Biochemist: What surface does this minibinder cover on the archaeal methylated-DNA--protein-cysteine methyltransferase?

The target is: MASLRERLGSSMEVGIRAITTPLGRMIVAASEEGVCRLEWSGEPENESMVGRHHVKTAKEWVKAFFQKRKAPVPVLDIGSLTAFQRKVLGTLPEVAPFGEVISYGNLALAAGYENSSRAVGSVMAGNPWALLIPCHRVVRRDGALGNYSGCNGSETKAWLLKHEGRKLELDLRLAR

The starting binder is: MSEEELKKEGKKIAREYFKKKGLPISLFPKTPNRAFDIIFGERKEYSEEERKKRFREAVILTRLVRDGKEKEIEE

Here is the predicted structure of the unmutated complex.
């Protein structure tokens, strides 16, 4: 089955713009309803003007994130997310704000699901909105970083956590 | 346990903690991990099921705090 990102991006008319960041190139794709994708990607821009105000808001938000400032959060086009996906993705920024981490199992519990850490991992791998829905803050219970879809995998994840002021040794309670 | 039963138990534990420490409820931790570590998670002998229960209680209470309803914990 196609990934959530692929279904949302490929099936809709969207405007696609690149964002330069300290960690590399991202793209933002937006429909008229909101941001469909924000991800690490070499995908080319297109000529569409669809969703341009959502793109603008997303670009400013990303700039602010790397400057450790607040900015208005862009509207997200949640498309055809399942109830499980919506609950997990929506819970994550609530329970792990900037500078915090959470384990896959504890995120599942916070979202209202037991014994679902593997399924939560799949939702994280398919997260359409890198940084905005901060899957880099989800770590294994033993403190290991786990996978990340960003440009240099776990190195990118480690950089993002350090950027947020998090030291890996400070996650000892997650290893318990 | 139902969510309402978890909330009731979590509130009791939190009230006892803050009373014992002489701390105002306004200092309640704002994330489930901090609430769990500080208020709920001191016992080494928790079974995994008990740990999950205490963490879910921490989630419920921190949501009250984020919603500006922390005074319900004292009720």
């Amino acid at each position: 089955m196609a990934s959530l990102r692929e279904r949302l991006g490929s099936s809709m008319e969207v405007g696609i713009r690149a964002i330069t960041t300290p960690l590399g190139r991202m793209i933002v794709a937006a429909s008229e309803e909101g941001v469909c994708r924000l991800e690490w990607s070499g995908e080319p821009e297109n000529e569409s003007m669809v969703g341009r105000h959502h793109v603008k808001t997303a670009k400013e938000w990303v700039k602010a994130f790397f400057q450790k400032r607040k900015a208005p959060v862009p509207v997200l086009d949640i498309g055809s997310l399942t109830a499980f996906q919506r609950k997990v993705l929506g819970t994550l920024p609530e329970v792990a704000p900037f500078g915090e981490v959470i384990s896959y199992g504890n995120l599942a519990l916070a979202a209202g699901y037991e014994n679902s850490s593997r399924a939560v991992g799949s939702v994280m791998a398919g997260n359409p909105w890198a940084l905005l829905i901060p899957c880099h803050r989800v770590v294994r219970r033993d403190g290991a970083l786990g996978n990340y879809s960003g440009c240099n995998g776990s190195e990118t994840k480690a950089w993002l956590l350090k950027h947020e002021g998090r030291k890996l040794e400070l996650d000892l309670r997650l290893a318990r | 346990m139902s969510e309402e039963e978890l909330k009731k138990e979590g509130k009791k534990i939190a009230r006892e903690y803050f009373k014992k420490k002489g701390l105002p409820i306004s200092l309640f931790p704002k994330t489930p991990n901090r609430a769990f570590d500080i208020i709920f998670g001191e016992r080494k002998e928790y079974s995994e099921e008990e740990r999950k229960k205490r963490f879910r209680e921490a989630v419920i209470l921190t949501r009250l705090v984020r919603d500006g309803k922390e005074k319900e914990i004292e009720e």

Structural biologist: It covers helices and loops where the target's nonpolar V95, P97, L109 and A110 lie among charged E94, E100, E114 and R141. The binder mainly uses its second and third helices. All structures and binding outcomes here are computed, not measured.

Biochemist: Each mutant is built from and compared with the incumbent, the best design so far. What do D37Q, E48Q and R63F do?

Structural biologist: They are predicted to destabilize the complex. Binder D37 has no steady contact, but E48 and R63 form salt bridges with target R141 and E94. Neutral replacements cannot, which may explain the loss, though no reliable pose emerges.

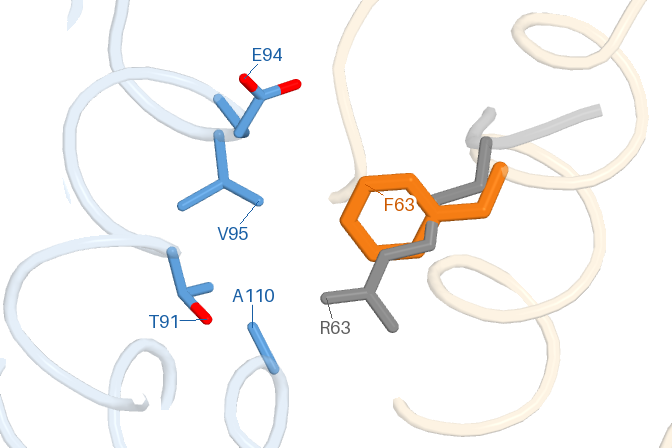
R63F is shown with the old side chain gray, the new one orange, and target T91, E94, V95 and A110 blue. Only one of the repeated predictions is pictured each time, with dashes for its possible hydrogen bonds; the description keeps to bonds found in a majority of the models.

Biochemist: What about D37I, R51A and F55Q?

Structural biologist: Strong destabilization is predicted. On helix 3, R51 hydrogen-bonds to target N106, and F55 rests against target N106 and L109. The mutant's placement is uncertain, but alanine cannot make that bond and glutamine lacks the nonpolar ring.

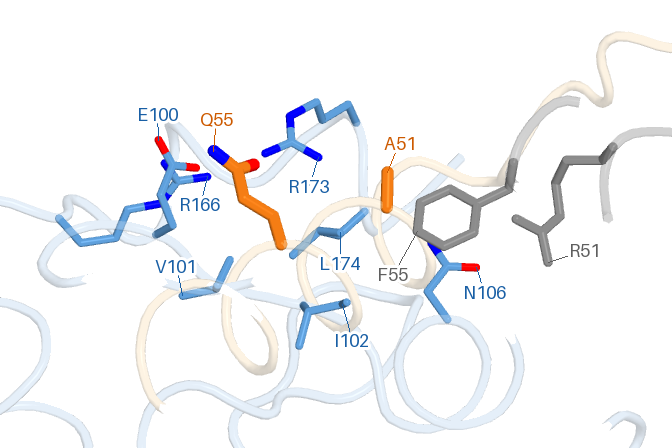
F55Q and R51A are overlaid on the incumbent's pose near target I102 and N106.

Biochemist: And R34I, D37N and E48N?

Structural biologist: This set is predicted to destabilize the complex greatly. Binder R34 and E48 pair with target E100 and R141. Without a trustworthy pose, I can only infer that removing both charges is costly.

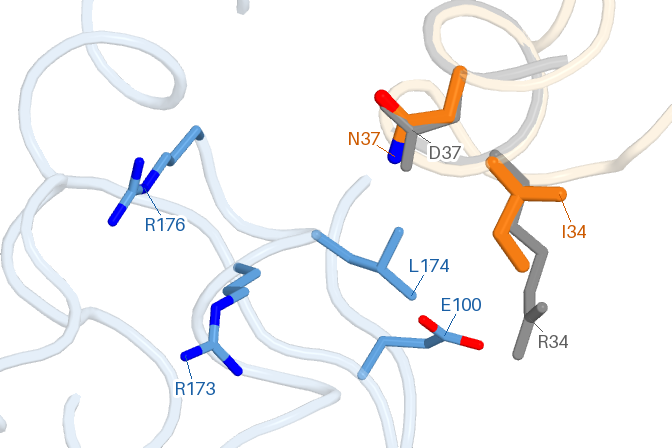
R34I and D37N appear with target E100, R173, L174 and R176.

Biochemist: How do R51E, R63H and R66W fare?

Structural biologist: They are predicted to destabilize it severely, leaving no dependable pose. Glutamate might suit nearby target R141, but binder R63 and R66 both form salt bridges with target E94, and their replacements probably surrender that attraction.

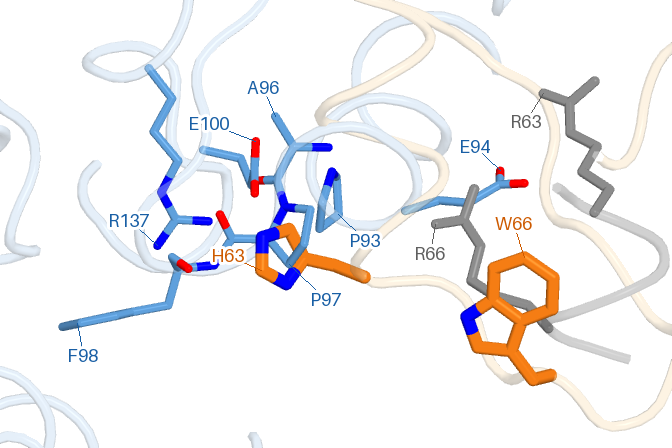
R63H and R66W are superimposed on the incumbent's pose near target E94 and P97.

Biochemist: What happens with P32A, F55L and R66I?

Structural biologist: The predicted complex is much less stable. Binder P32 ordinarily touches target V95. Trimming it and F55 could loosen the packing, while isoleucine cannot pair with target E94. The new contacts are unresolved.

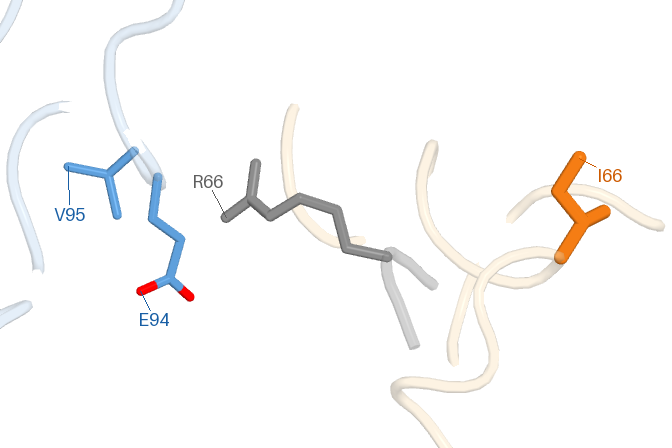
R66I is placed on the incumbent's pose beside target E94 and V95.

Biochemist: And R51L with R63V?

Structural biologist: That pair is predicted to destabilize the complex sharply. These nonpolar side chains cannot reproduce the arginines' hydrogen bonds to target N106 and the backbone of target A110. That is a plausible cause, with no firm pose to check.

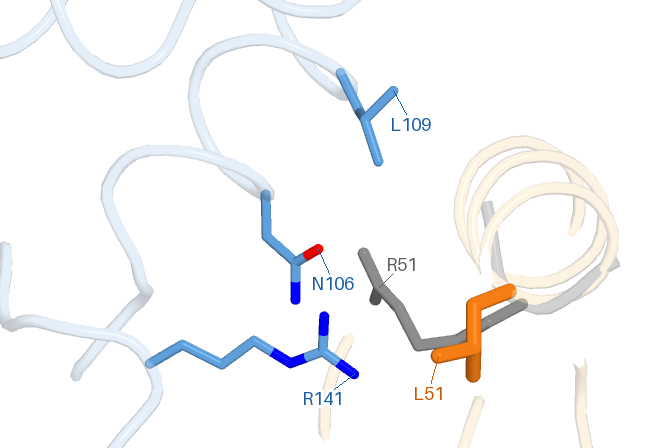
R51L is overlaid on the incumbent's pose with target N106, L109 and R141.

Biochemist: What about K52V with F55L?

Structural biologist: A large destabilization is predicted. Both original residues lie against target L109, and K52 also hydrogen-bonds to target N115. Shorter side chains may not reach, although the mutant's position is unclear.

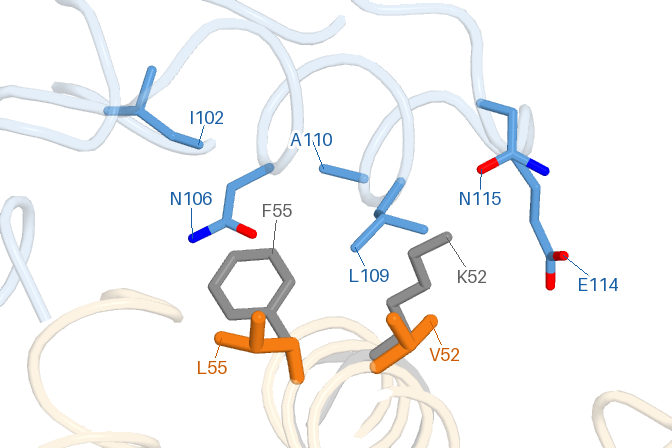
F55L and K52V are set on the incumbent's pose near target N106, L109 and N115.

Biochemist: How about R34K, R51Q and R63Y?

Structural biologist: They are predicted to destabilize the complex heavily, with no convincing pose. Lysine retains the charge that attracts target E100, so I suspect the lost helix 3 arginines, but these mutations cannot be judged separately.

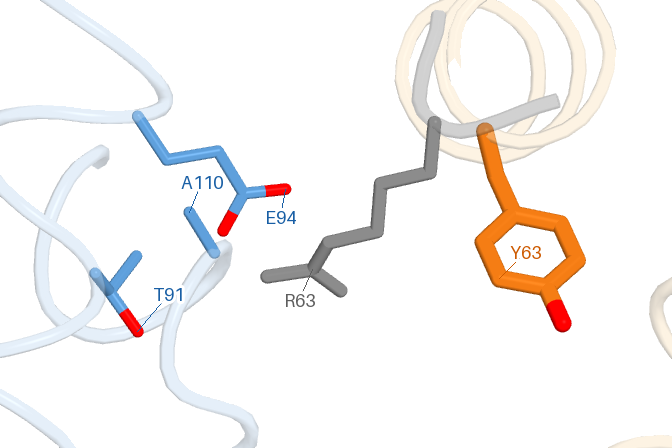
R63Y is superimposed on the incumbent's pose with target T91, E94 and A110.

Biochemist: What do K52Y and R56N do?

Structural biologist: They are predicted to destabilize the complex. Binder R56 leans on target L109 and forms a salt bridge with target E114. The new arrangement is uncertain, but removing positive charges near that glutamate is probably unfavorable.

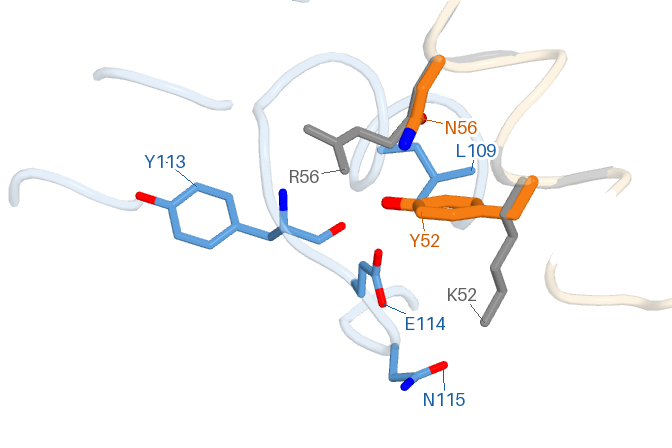
K52Y and R56N are overlaid on the incumbent's pose near target L109, E114 and N115.

Biochemist: And R56K with R66N?

Structural biologist: This mutant is predicted to stabilize the complex and becomes the incumbent, carrying both mutations forward. K56 keeps the salt bridge to target E114 and now packs against that residue instead of target L109. N66 gives up arginine's contacts with target E94, so those appear dispensable here. The contacts do not clearly explain the gain, and neither mutation is tested alone.

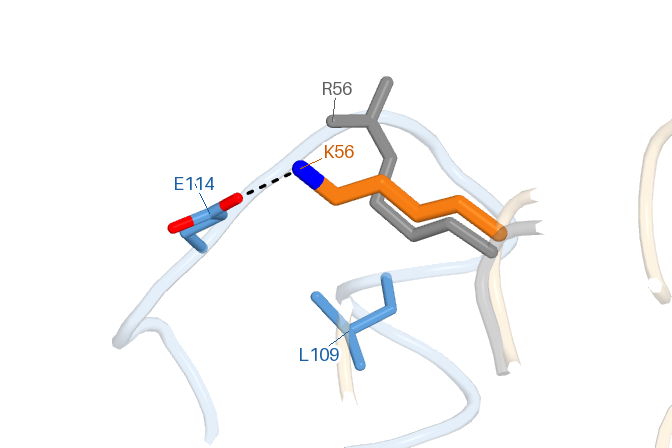
R56K appears with target L109 and E114.

Biochemist: What follows from D37K and F55G?

Structural biologist: Severe destabilization is predicted, and the binder cannot be placed reliably. Glycine removes the ring covering target L109 and may weaken helix 3. Binder D37 has no steady partner to lose, though its charge reversal could contribute.

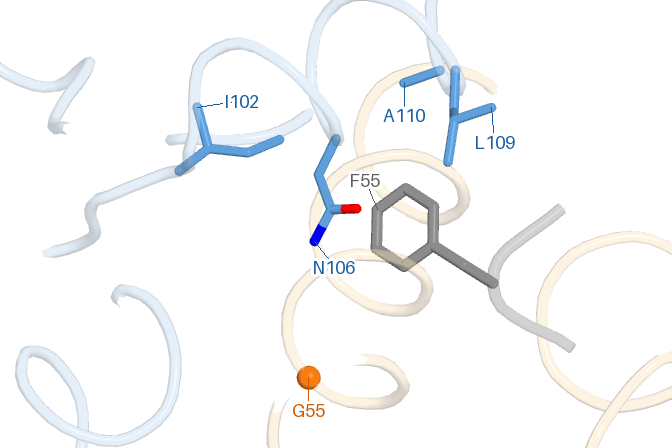
F55G is placed on the incumbent's pose with target I102, N106, L109 and A110.

Biochemist: And P32L, N33D and D37E?

Structural biologist: These helix 2 mutations are predicted to destabilize the complex greatly. N33 hydrogen-bonds to the backbone of target V101, and aspartate lacks its donor group. Leucine may also fit target V95 less well than proline. No credible pose settles either idea.

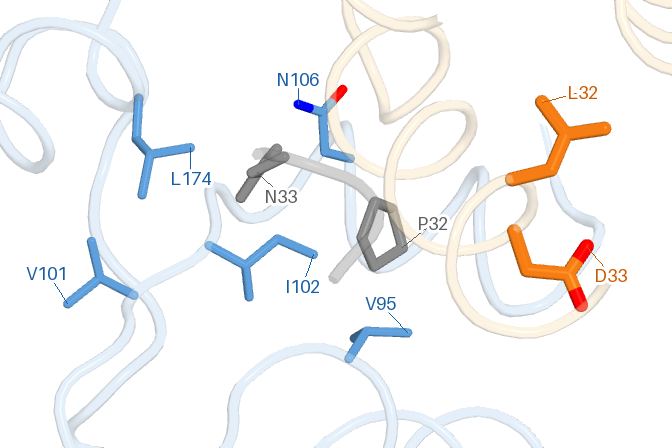
N33D and P32L are overlaid on the incumbent's pose near target V95 and V101.

Biochemist: What about L27D, F40L and K52R?

Structural biologist: They are predicted to stabilize the complex greatly, and all three pass into the new incumbent. R52 stays against target L109 but trades lysine's hydrogen bond to target N115 for a salt bridge with target E114. On helix 2, L40 meets target R176, whereas F40 had no lasting contact. Binder loop position 27 has no steady partner before or after.

Target R176 also gains packing from binder F36, a salt bridge from D37 and a hydrogen bond to its backbone from R51. Binder K56 stops packing against target E114 but keeps their salt bridge. Perhaps the smaller leucine makes room for the target's C-terminus, though the credit belongs to the whole set.

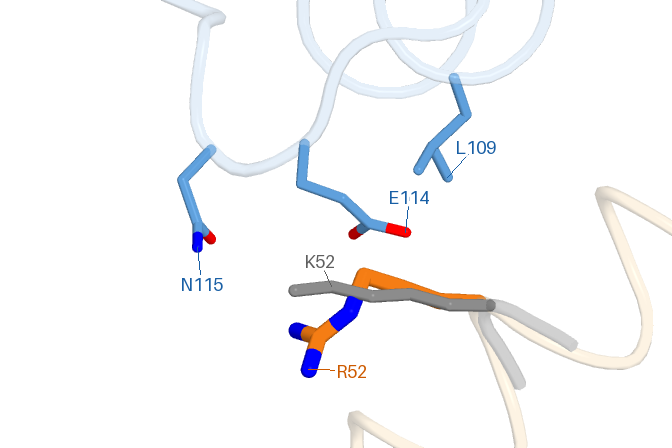
K52R appears with target L109, E114 and N115.

Biochemist: How do P32V, R51D and R52I fare?

Structural biologist: The prediction is a much less stable complex with no well-defined pose. Binder R51 now touches target N106, R141 and R176, a span aspartate probably cannot cover, and isoleucine cannot pair with target E114.

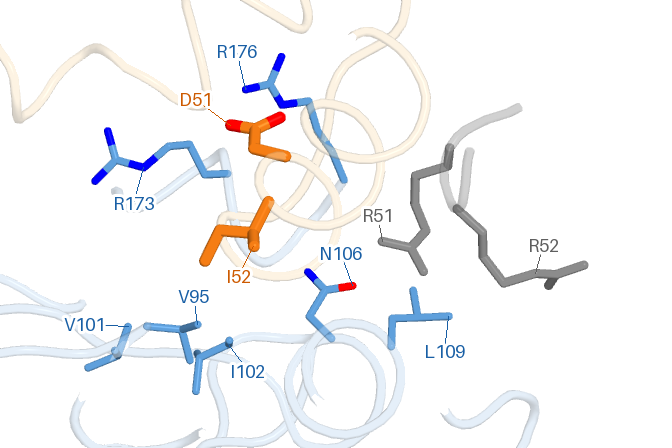
R51D and R52I are set on the incumbent's pose near target N106, L109 and R176.

Biochemist: And R51Q, K56S and R63W?

Structural biologist: They are predicted to destabilize the complex strongly. The new contacts are unknown, but forfeiting the salt bridges from K56 to target E114 and from R63 to target E94 could be responsible, along with disturbing R51's network.

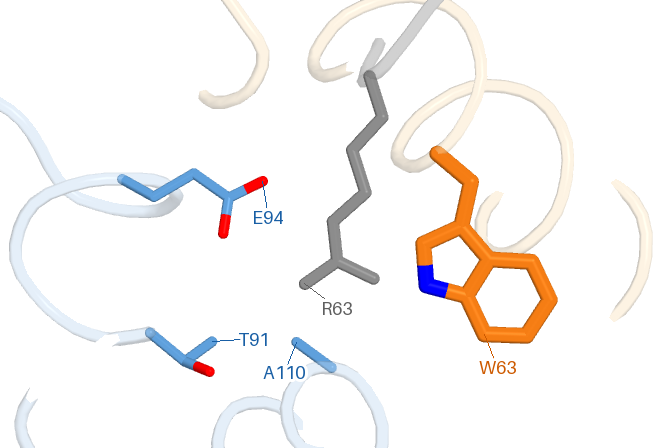
R63W is superimposed on the incumbent's pose with target T91, E94 and A110.

Biochemist: Which design comes out best?

Structural biologist: The one carrying L27D, F40L, K52R, R56K and R66N. Its interface is confidently modelled, and its complex is predicted to be far more stable than the starting one.

Its sequence is: MSEEELKKEGKKIAREYFKKKGLPISDFPKTPNRAFDIILGERKEYSEEERRKRFKEAVILTRLVNDGKEKEIEE

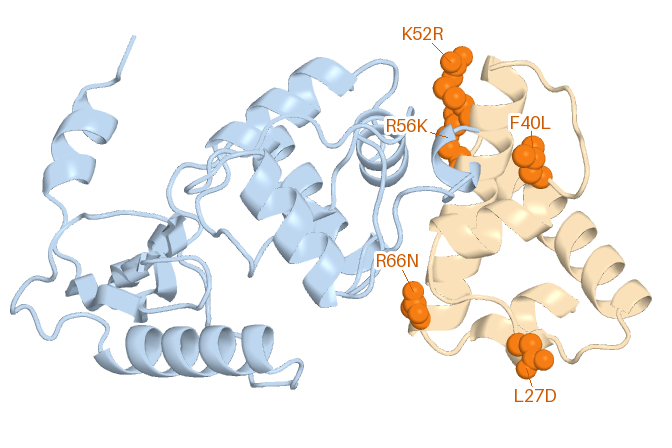
The final complex shows the target pale blue and the binder pale orange, with side chains that differ from the start as orange spheres.

Biochemist: So what does this target want from a binder?

Structural biologist: The predictions favor nonpolar packing bordered by matching charges. On helix 3, that means aromatic F55 and compact V59 over target L109 and A110, positive residues at 52 and 56 for target E114, R63 for target E94, and acidic E48 for target R141. Long, hydrogen-bonding R51 is favored despite that nearby positive charge.

On helix 2, they favor P32 against target V95, N33's amide at the target V101 backbone, and positive R34 beside target E100, with F36, D37 and L40 gathered around target R176.

They argue against shrinking F55, replacing R51 or R63, or neutralizing these salt bridges, while binder position 66 can do without its charge. Since every mutant combines mutations, each single-position preference remains an inference.